# Designing a nanobody against a CENP-V/GFA domain-containing protein

The target is a CENP-V/GFA domain-containing protein from Oomycota.

Target sequence: MDKTVVSHSGACHCKRVKFEFDAEGDLVAFDCNCSICAMKRNIHTIVPKTAFRLLEGEDVLTTYTFNTHIAKHKFCSVCGVATRFIARINPEAVGITIACIAPGTLNNVVVQTYDGRNLLSTVS

Starting nanobody, numbered sequentially along its chain: QVQLQESGGGLEQAGDSLRLSCAASGLTISRYDMGWFRQAPGKEREFVAYISYSGSRTYYTNSVKGRFTISRDNAKNTVYLQMNSLKPEDTAVYYCARSLTYLPTPEENLYDYWGQGTQVTVSS

Structure prediction before any mutation:
Amino acid sequence: MDKTVVSHSGACHCKRVKFEFDAEGDLVAFDCNCSICAMKRNIHTIVPKTAFRLLEGEDVLTTYTFNTHIAKHKFCSVCGVATRFIARINPEAVGITIACIAPGTLNNVVVQTYDGRNLLSTVS
Amino acid sequence: QVQLQESGGGLEQAGDSLRLSCAASGLTISRYDMGWFRQAPGKEREFVAYISYSGSRTYYTNSVKGRFTISRDNAKNTVYLQMNSLKPEDTAVYYCARSLTYLPTPEENLYDYWGQGTQVTVSS
């Protein structure tokens, strides 16, 4: 039942930021209702940090942090496109903006709701 | 061929301890976040505990926090739930499950494989 892992590639709109990550061709993506994700319309997939590789564009990436400064949202300073984030609740994982993924390796994307707003009141 | 199998359930008295195991066969859990859920008679299945794939981060529902400990041994492809200071309210069938995400979640629809469950009964 373990599915084939492929190397996906992706980029910001201007292509200055380029990355790749390992995941299945069938992706589960999350629509998180927390304020930053809602405002960014941040539909994303989540992978372990060890599965992600930045290839180009570190020099144009801006990192936005807030509150505890543990969560990190990265966007291209030239085109404004957010490509990935690290969530406060698990810094060992990387959220990758679905819209930035090149389509050639995508077979299917299923979007699920994630209740990020109520997470800390429910689990600790 | 593909299974999560819980074991270690039984009859206990209030205040006792019990350790549950969840072994995977035919699928890899060492690269996935895992959770424990429980279902008491006549109630909905509820979240108990969550562990990140590396074991570095753990999360609990409020009613078990401080009493239960989730852990894992990735070399053995196994997850554990140590249950201390058992209460009659802990009586339930306990299930382990493999997470679809790398962020903690109490939502059972975000888990793709479930064990068959092991019964824990706590008498007063």

All structures and changes in binding described here are computed predictions, not laboratory measurements.

## The CDR3 and CDR2 loops

What happens when T101F replaces a small threonine in the binder's CDR3 with phenylalanine?

Prediction: The substitution is expected to hurt, so the starting sequence remains the working design. T101 rests against target F30, and the ring extends to target I46 and Y114 as well. Elsewhere, binder Y59 loses its hydrogen bond to the backbone of target I89, and binder R98 moves its salt bridge from target D2 to E24. The added bulk may shift the whole binder.

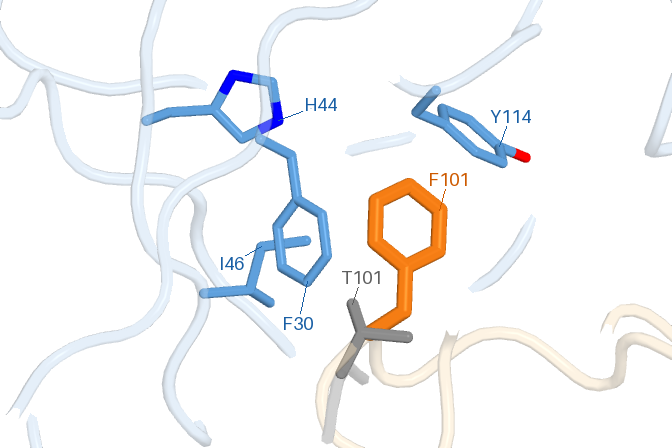
T101F, with the old side chain in gray, the new one in orange, and target F30, H44, I46 and Y114 in blue. Throughout, dashed lines are the polar contacts of just the one model drawn; the discussion ignores those that don't recur across predictions.

How does S52T, which adds a methyl group in CDR2, fare?

Prediction: Modelled affinity increases, and S52T enters the working design. Serine only grazes target E92, while threonine lightly touches both N90 and E92. Binder T105 gains contact with target Y114, and binder R57 loses contact with target N90. The branched side chain may steady the loop, though these contacts offer no clear explanation.

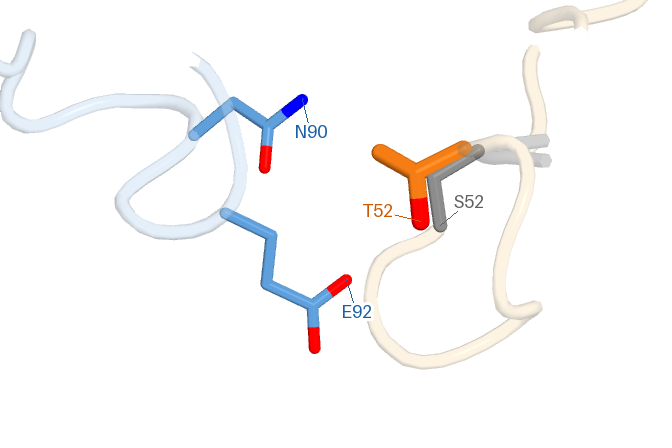
S52T beside target N90 and E92.

What does an aromatic ring do in CDR3 when introduced by L100Y?

Prediction: The variant is about level by the score and is not kept. Leucine skims target V28 and F30, whereas tyrosine settles against V28. Binder D33 gains a hydrogen bond to target N90, but binder S56 loses one to target E92, so gains and losses may cancel.

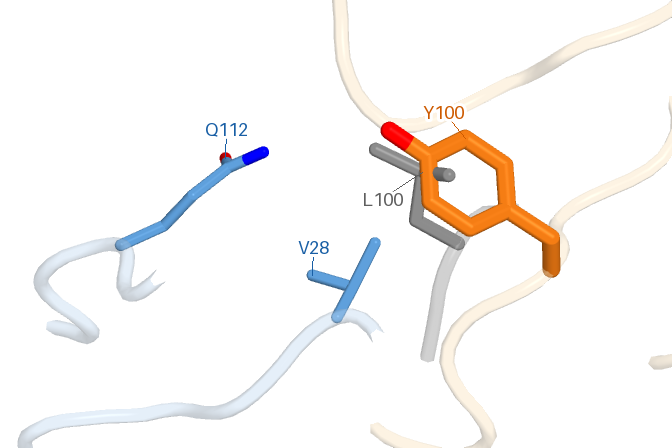
L100Y with target V28 and Q112.

What if L110A shortens another CDR3 leucine?

Prediction: Computed affinity hardly moves, and the working design retains L110. Alanine gives up most of leucine's contact with target Q112. The backbone of binder N109 now hydrogen-bonds to that glutamine, and binder D112 forms a salt bridge with target K3, which may compensate.

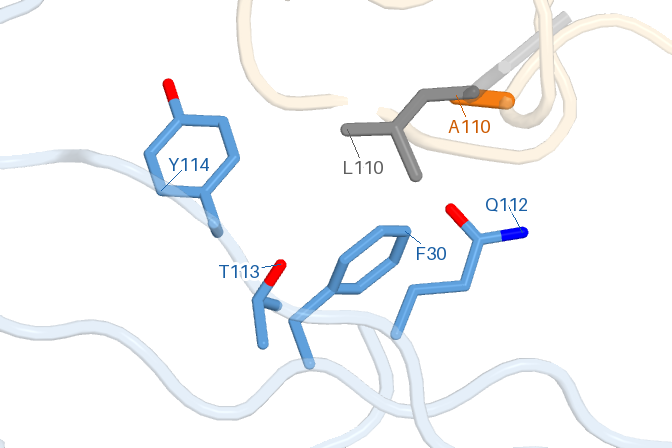
L110A with target F30, Q112, T113 and Y114.

How does T101Y, bringing a ring with a hydroxyl into CDR3, compare?

Prediction: This variant is inferior by the score, so T101 stays. Tyrosine keeps the contact with target F30, reaches I46 and Y114, and hydrogen-bonds to H44. However, binder K65 loses its hydrogen bond to target S124, and binder P106 parts from target V123. Both rings tried here gain local contacts while others are lost farther away, suggesting that the site cannot take their bulk without rearrangement.

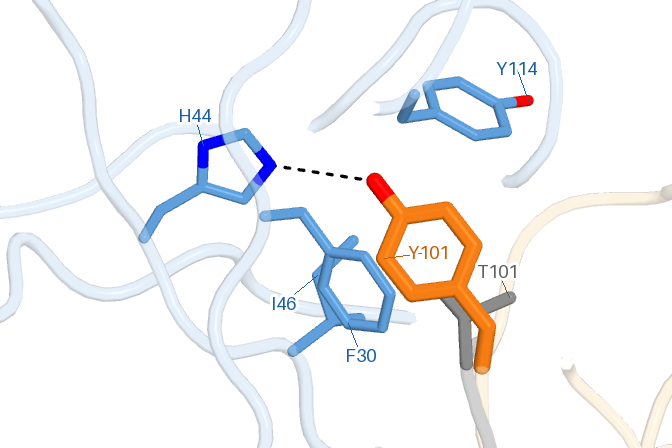
T101Y among target F30, H44, I46 and Y114.

What follows from reversing a CDR3 charge with E107R?

Prediction: It is expected neither to help nor to hurt, and is set aside. Glutamate sits near the like charge of target D115. Arginine removes that pairing and hydrogen-bonds to target Q112 and the backbone of T113. These changes look favorable, but polar groups must give up bonds to water to pair with each other, so the net return may be small.

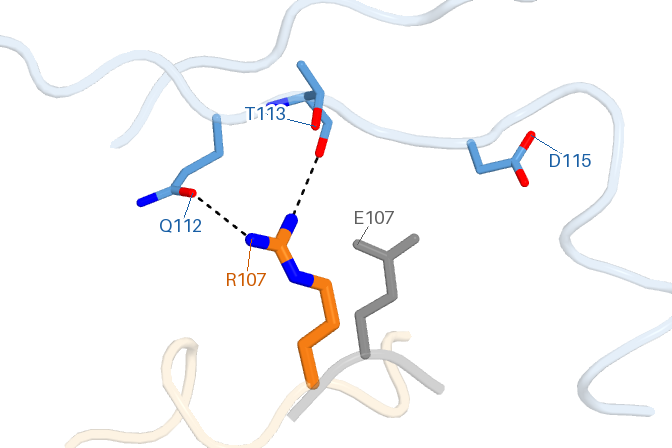
E107R near target Q112, T113 and D115.

And if L100R puts a positive charge in place of a CDR3 leucine?

Prediction: The variant is superior by the score, and L100R joins S52T in the working design. Leucine brushes target V28 and F30, and arginine makes similarly faint contact with V28 and Q112. No new hydrogen bond or salt bridge appears, so the contacts leave the gain unexplained.

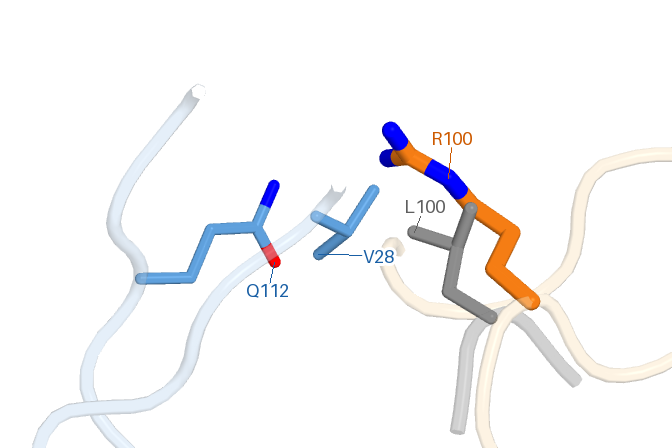
L100R with target V28 and Q112.

What does arginine do in place of a CDR3 ring, as in Y102R?

Prediction: Modelled affinity decreases, and the substitution is dropped. Tyrosine lies against target I46, V47 and P48, with its backbone hydrogen-bonded to target N90. Arginine preserves all of this and also reaches target A93. A flexible, charged side chain probably suits this nonpolar patch less well than a flat ring, even when it touches the same residues.

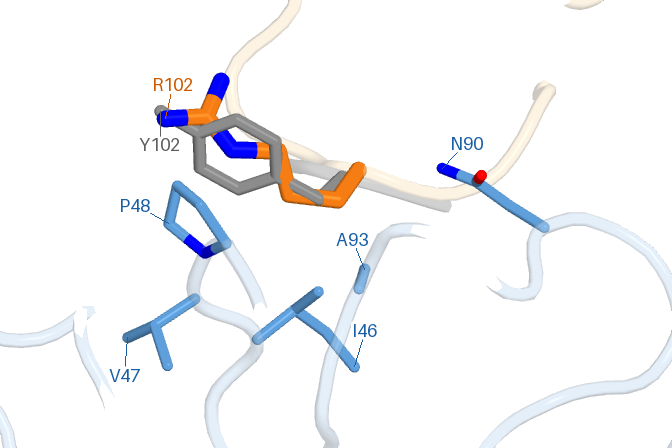
Y102R with target I46, V47, P48, N90 and A93.

## CDR1 and the contacts around target I89

Does R31H, exchanging arginine for histidine in CDR1, make a difference?

Prediction: Computed affinity is essentially unchanged, and R31 remains. Neither side chain holds a lasting contact with the target, which fits the indifference to this change in size and charge.

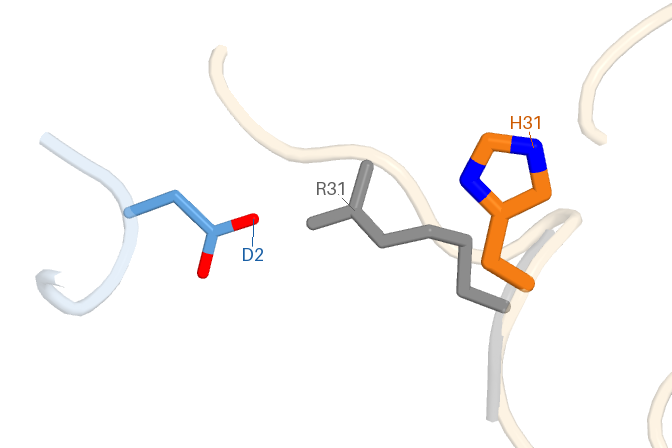
R31H shown with target D2.

What is the effect of L103G, which removes a CDR3 side chain?

Prediction: The change is expected to hurt and is not carried forward. Leucine nestles against target I46, I89 and Y114, while glycine retains only a glancing contact with N90. The backbone hydrogen bond from binder Y102 to target N90 also disappears. Lost hydrophobic packing and a more flexible loop are both plausible causes.

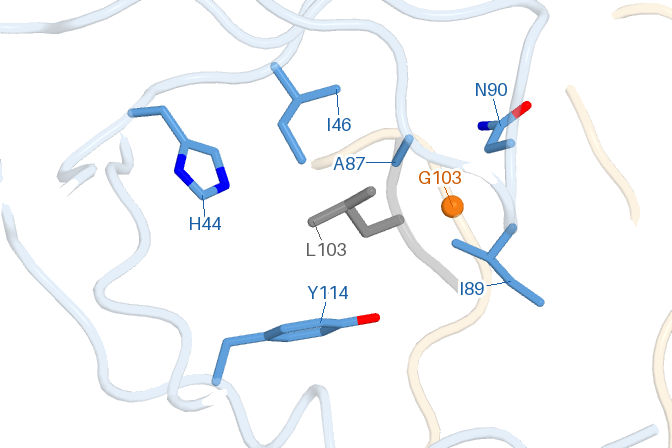
L103G among target H44, I46, A87, I89, N90 and Y114.

How does the binder respond to Y59T in CDR2?

Prediction: Its predicted affinity decreases, so Y59 is retained. Tyrosine hydrogen-bonds to the backbone of target I89 and leans on S124, whereas threonine contacts V123 instead. Both carry a hydroxyl, but threonine is probably too short to deliver it to the same partner.

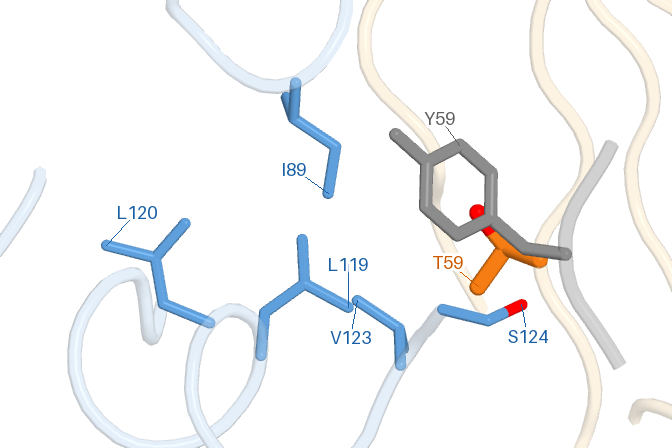
Y59T with target I89, L119, L120, V123 and S124.

## Around target P48 and the target's N-terminus

What comes of placing proline in CDR2 through Y53P?

Prediction: By the score, the variant is inferior, and the working design stands. Tyrosine contacts target P48 and E92 and hydrogen-bonds to the E92 backbone, while proline scarcely reaches E92. New hydrogen bonds from binder D33 and the S54 backbone apparently cannot make up the loss. Proline's constrained backbone may also contribute.

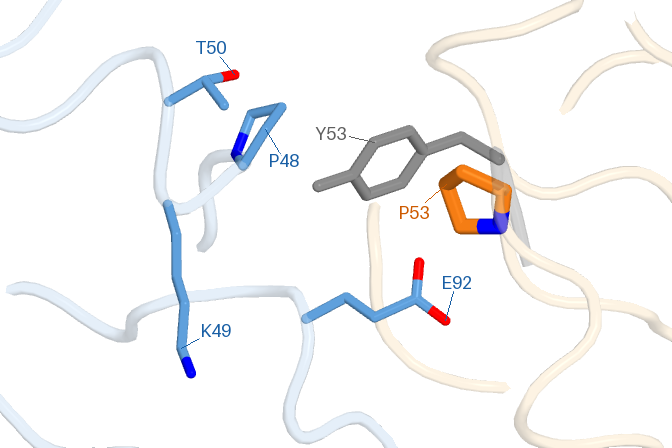
Y53P with target P48, K49, T50 and E92.

What about G26D, which adds an acidic side chain to CDR1?

Prediction: The score is about the same, so G26 stays. Glycine lies at the fringe of target M1 and D2, and aspartate only brushes M1. The new charge seems to find no useful partner.

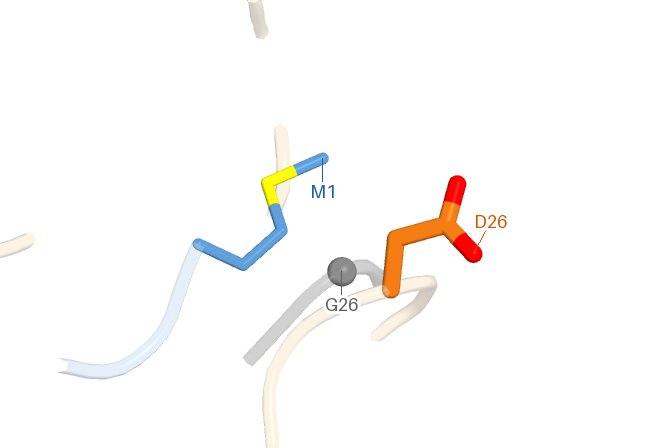
G26D near target M1.

What happens when Y53F removes just the hydroxyl from this CDR2 tyrosine?

Prediction: Modelled affinity holds steady, and the substitution is not adopted. Phenylalanine loses the hydrogen bond to the backbone of target E92 but still lies against P48 and E92. Together with Y53P, this suggests that the ring matters more than its hydroxyl.

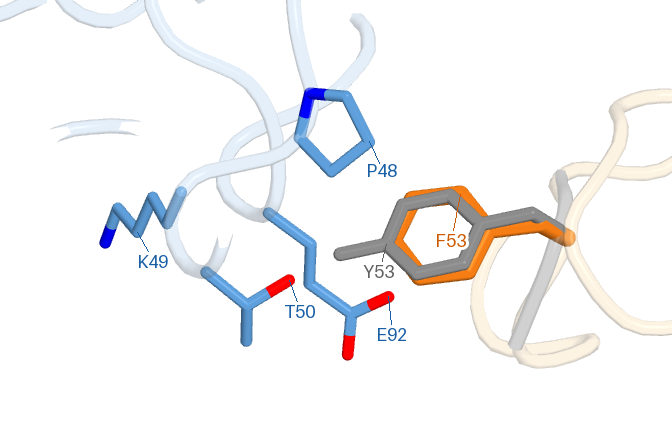
Y53F with target P48, K49, T50 and E92.

How does a larger CDR3 ring, introduced by Y102W, fare?

Prediction: It is expected to help, and the working design takes it on. Like tyrosine, tryptophan covers target I46, V47 and P48 and keeps the backbone hydrogen bond to N90. Binder T52, Y59 and Y113 gain contacts with target N90, V123 and K3, respectively. A broader ring may cover the nonpolar patch more fully, a reading consistent with arginine's poorer result.

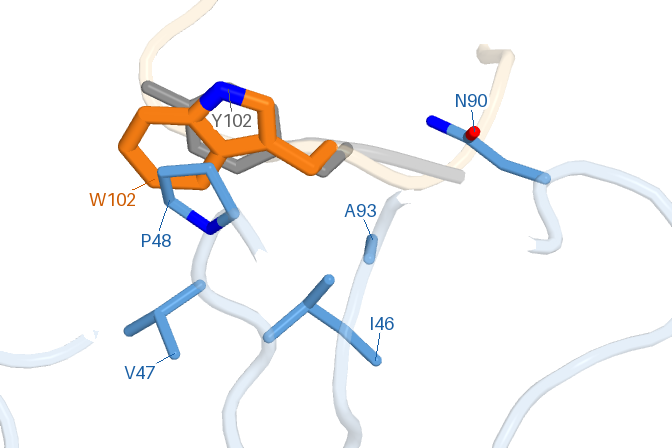
Y102W with target I46, V47, P48, N90 and A93.

## CDR1 beside target N90

What if D33Y replaces a CDR1 aspartate with tyrosine?

Prediction: Computed affinity decreases, and D33 is kept. Both residues hydrogen-bond to target N90, and tyrosine also presses against it. CDR2 gains hydrogen bonds to target E92, but in the binder's framework, F47 loses target V123 and Y60 loses its backbone pairing with target S124. Making room for the ring may pull the framework away from the target's C-terminus.

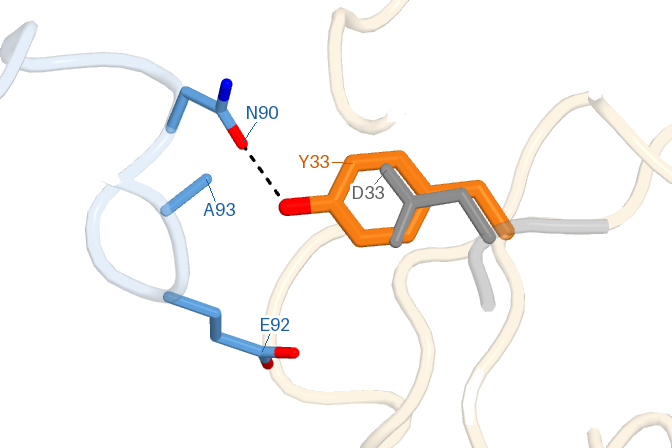
D33Y beside target N90, E92 and A93.

And what does the neutral amide of D33Q do at the same position?

Prediction: This variant is far inferior by the score, leaving the working design unchanged. The hydrogen bond to target N90 gives way to a faint contact. Binder Y53 loses its hold on target P48 and the E92 backbone, and binder V2 separates from target M1. Since both replacements are longer and uncharged, aspartate's short reach, its charge or both may matter.

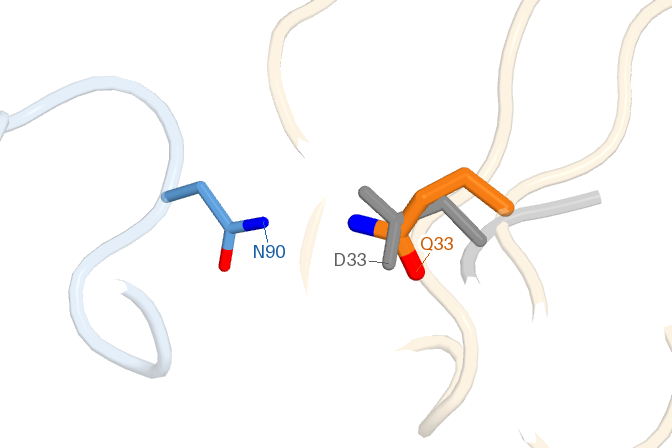
D33Q beside target N90.

## The whole interface

The best design combines S52T, L100R and Y102W. It is far superior to the starting nanobody by the score, though confidence in its predicted interface is only moderate.

Final sequence: QVQLQESGGGLEQAGDSLRLSCAASGLTISRYDMGWFRQAPGKEREFVAYITYSGSRTYYTNSVKGRFTISRDNAKNTVYLQMNSLKPEDTAVYYCARSRTWLPTPEENLYDYWGQGTQVTVSS

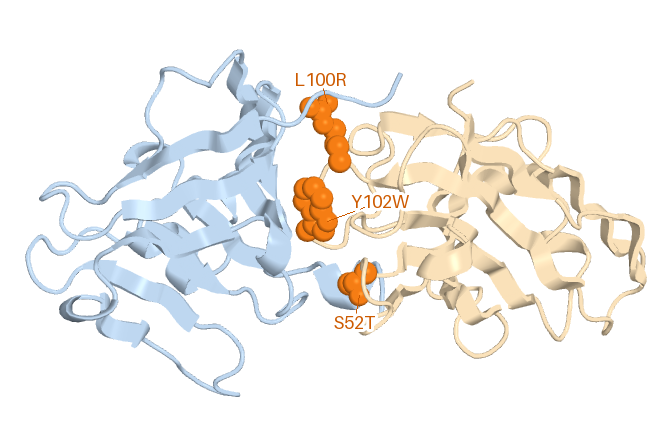
The final complex, with the target in pale blue, the binder in pale orange, and the side chains changed by S52T, L100R and Y102W as orange spheres.

The predictions favor a CDR3 that covers the target's nonpolar surface. That means a broad aromatic residue at binder position 102 against target I46, V47 and P48, a hydrophobic L103 against target I46, I89 and Y114, and a compact T101 beside target F30. Arginine is favored at binder position 100, for reasons the contacts do not reveal.

Along the target's I89 to E92 loop, the preferred binder residues are a short, acidic D33, threonine at 52, an aromatic ring at 53, and a tyrosine at 59 long enough to reach the target backbone. Framework contacts from binder F47, Y60 and K65 to target V123 and S124 also appear worth preserving, although these residues are not varied directly.

The substitutions tried at binder positions 26, 31, 107 and 110 make little predicted difference. The predictions argue against rings at 101, arginine at 102, glycine at 103, proline at 53, threonine at 59, and longer neutral residues at 33.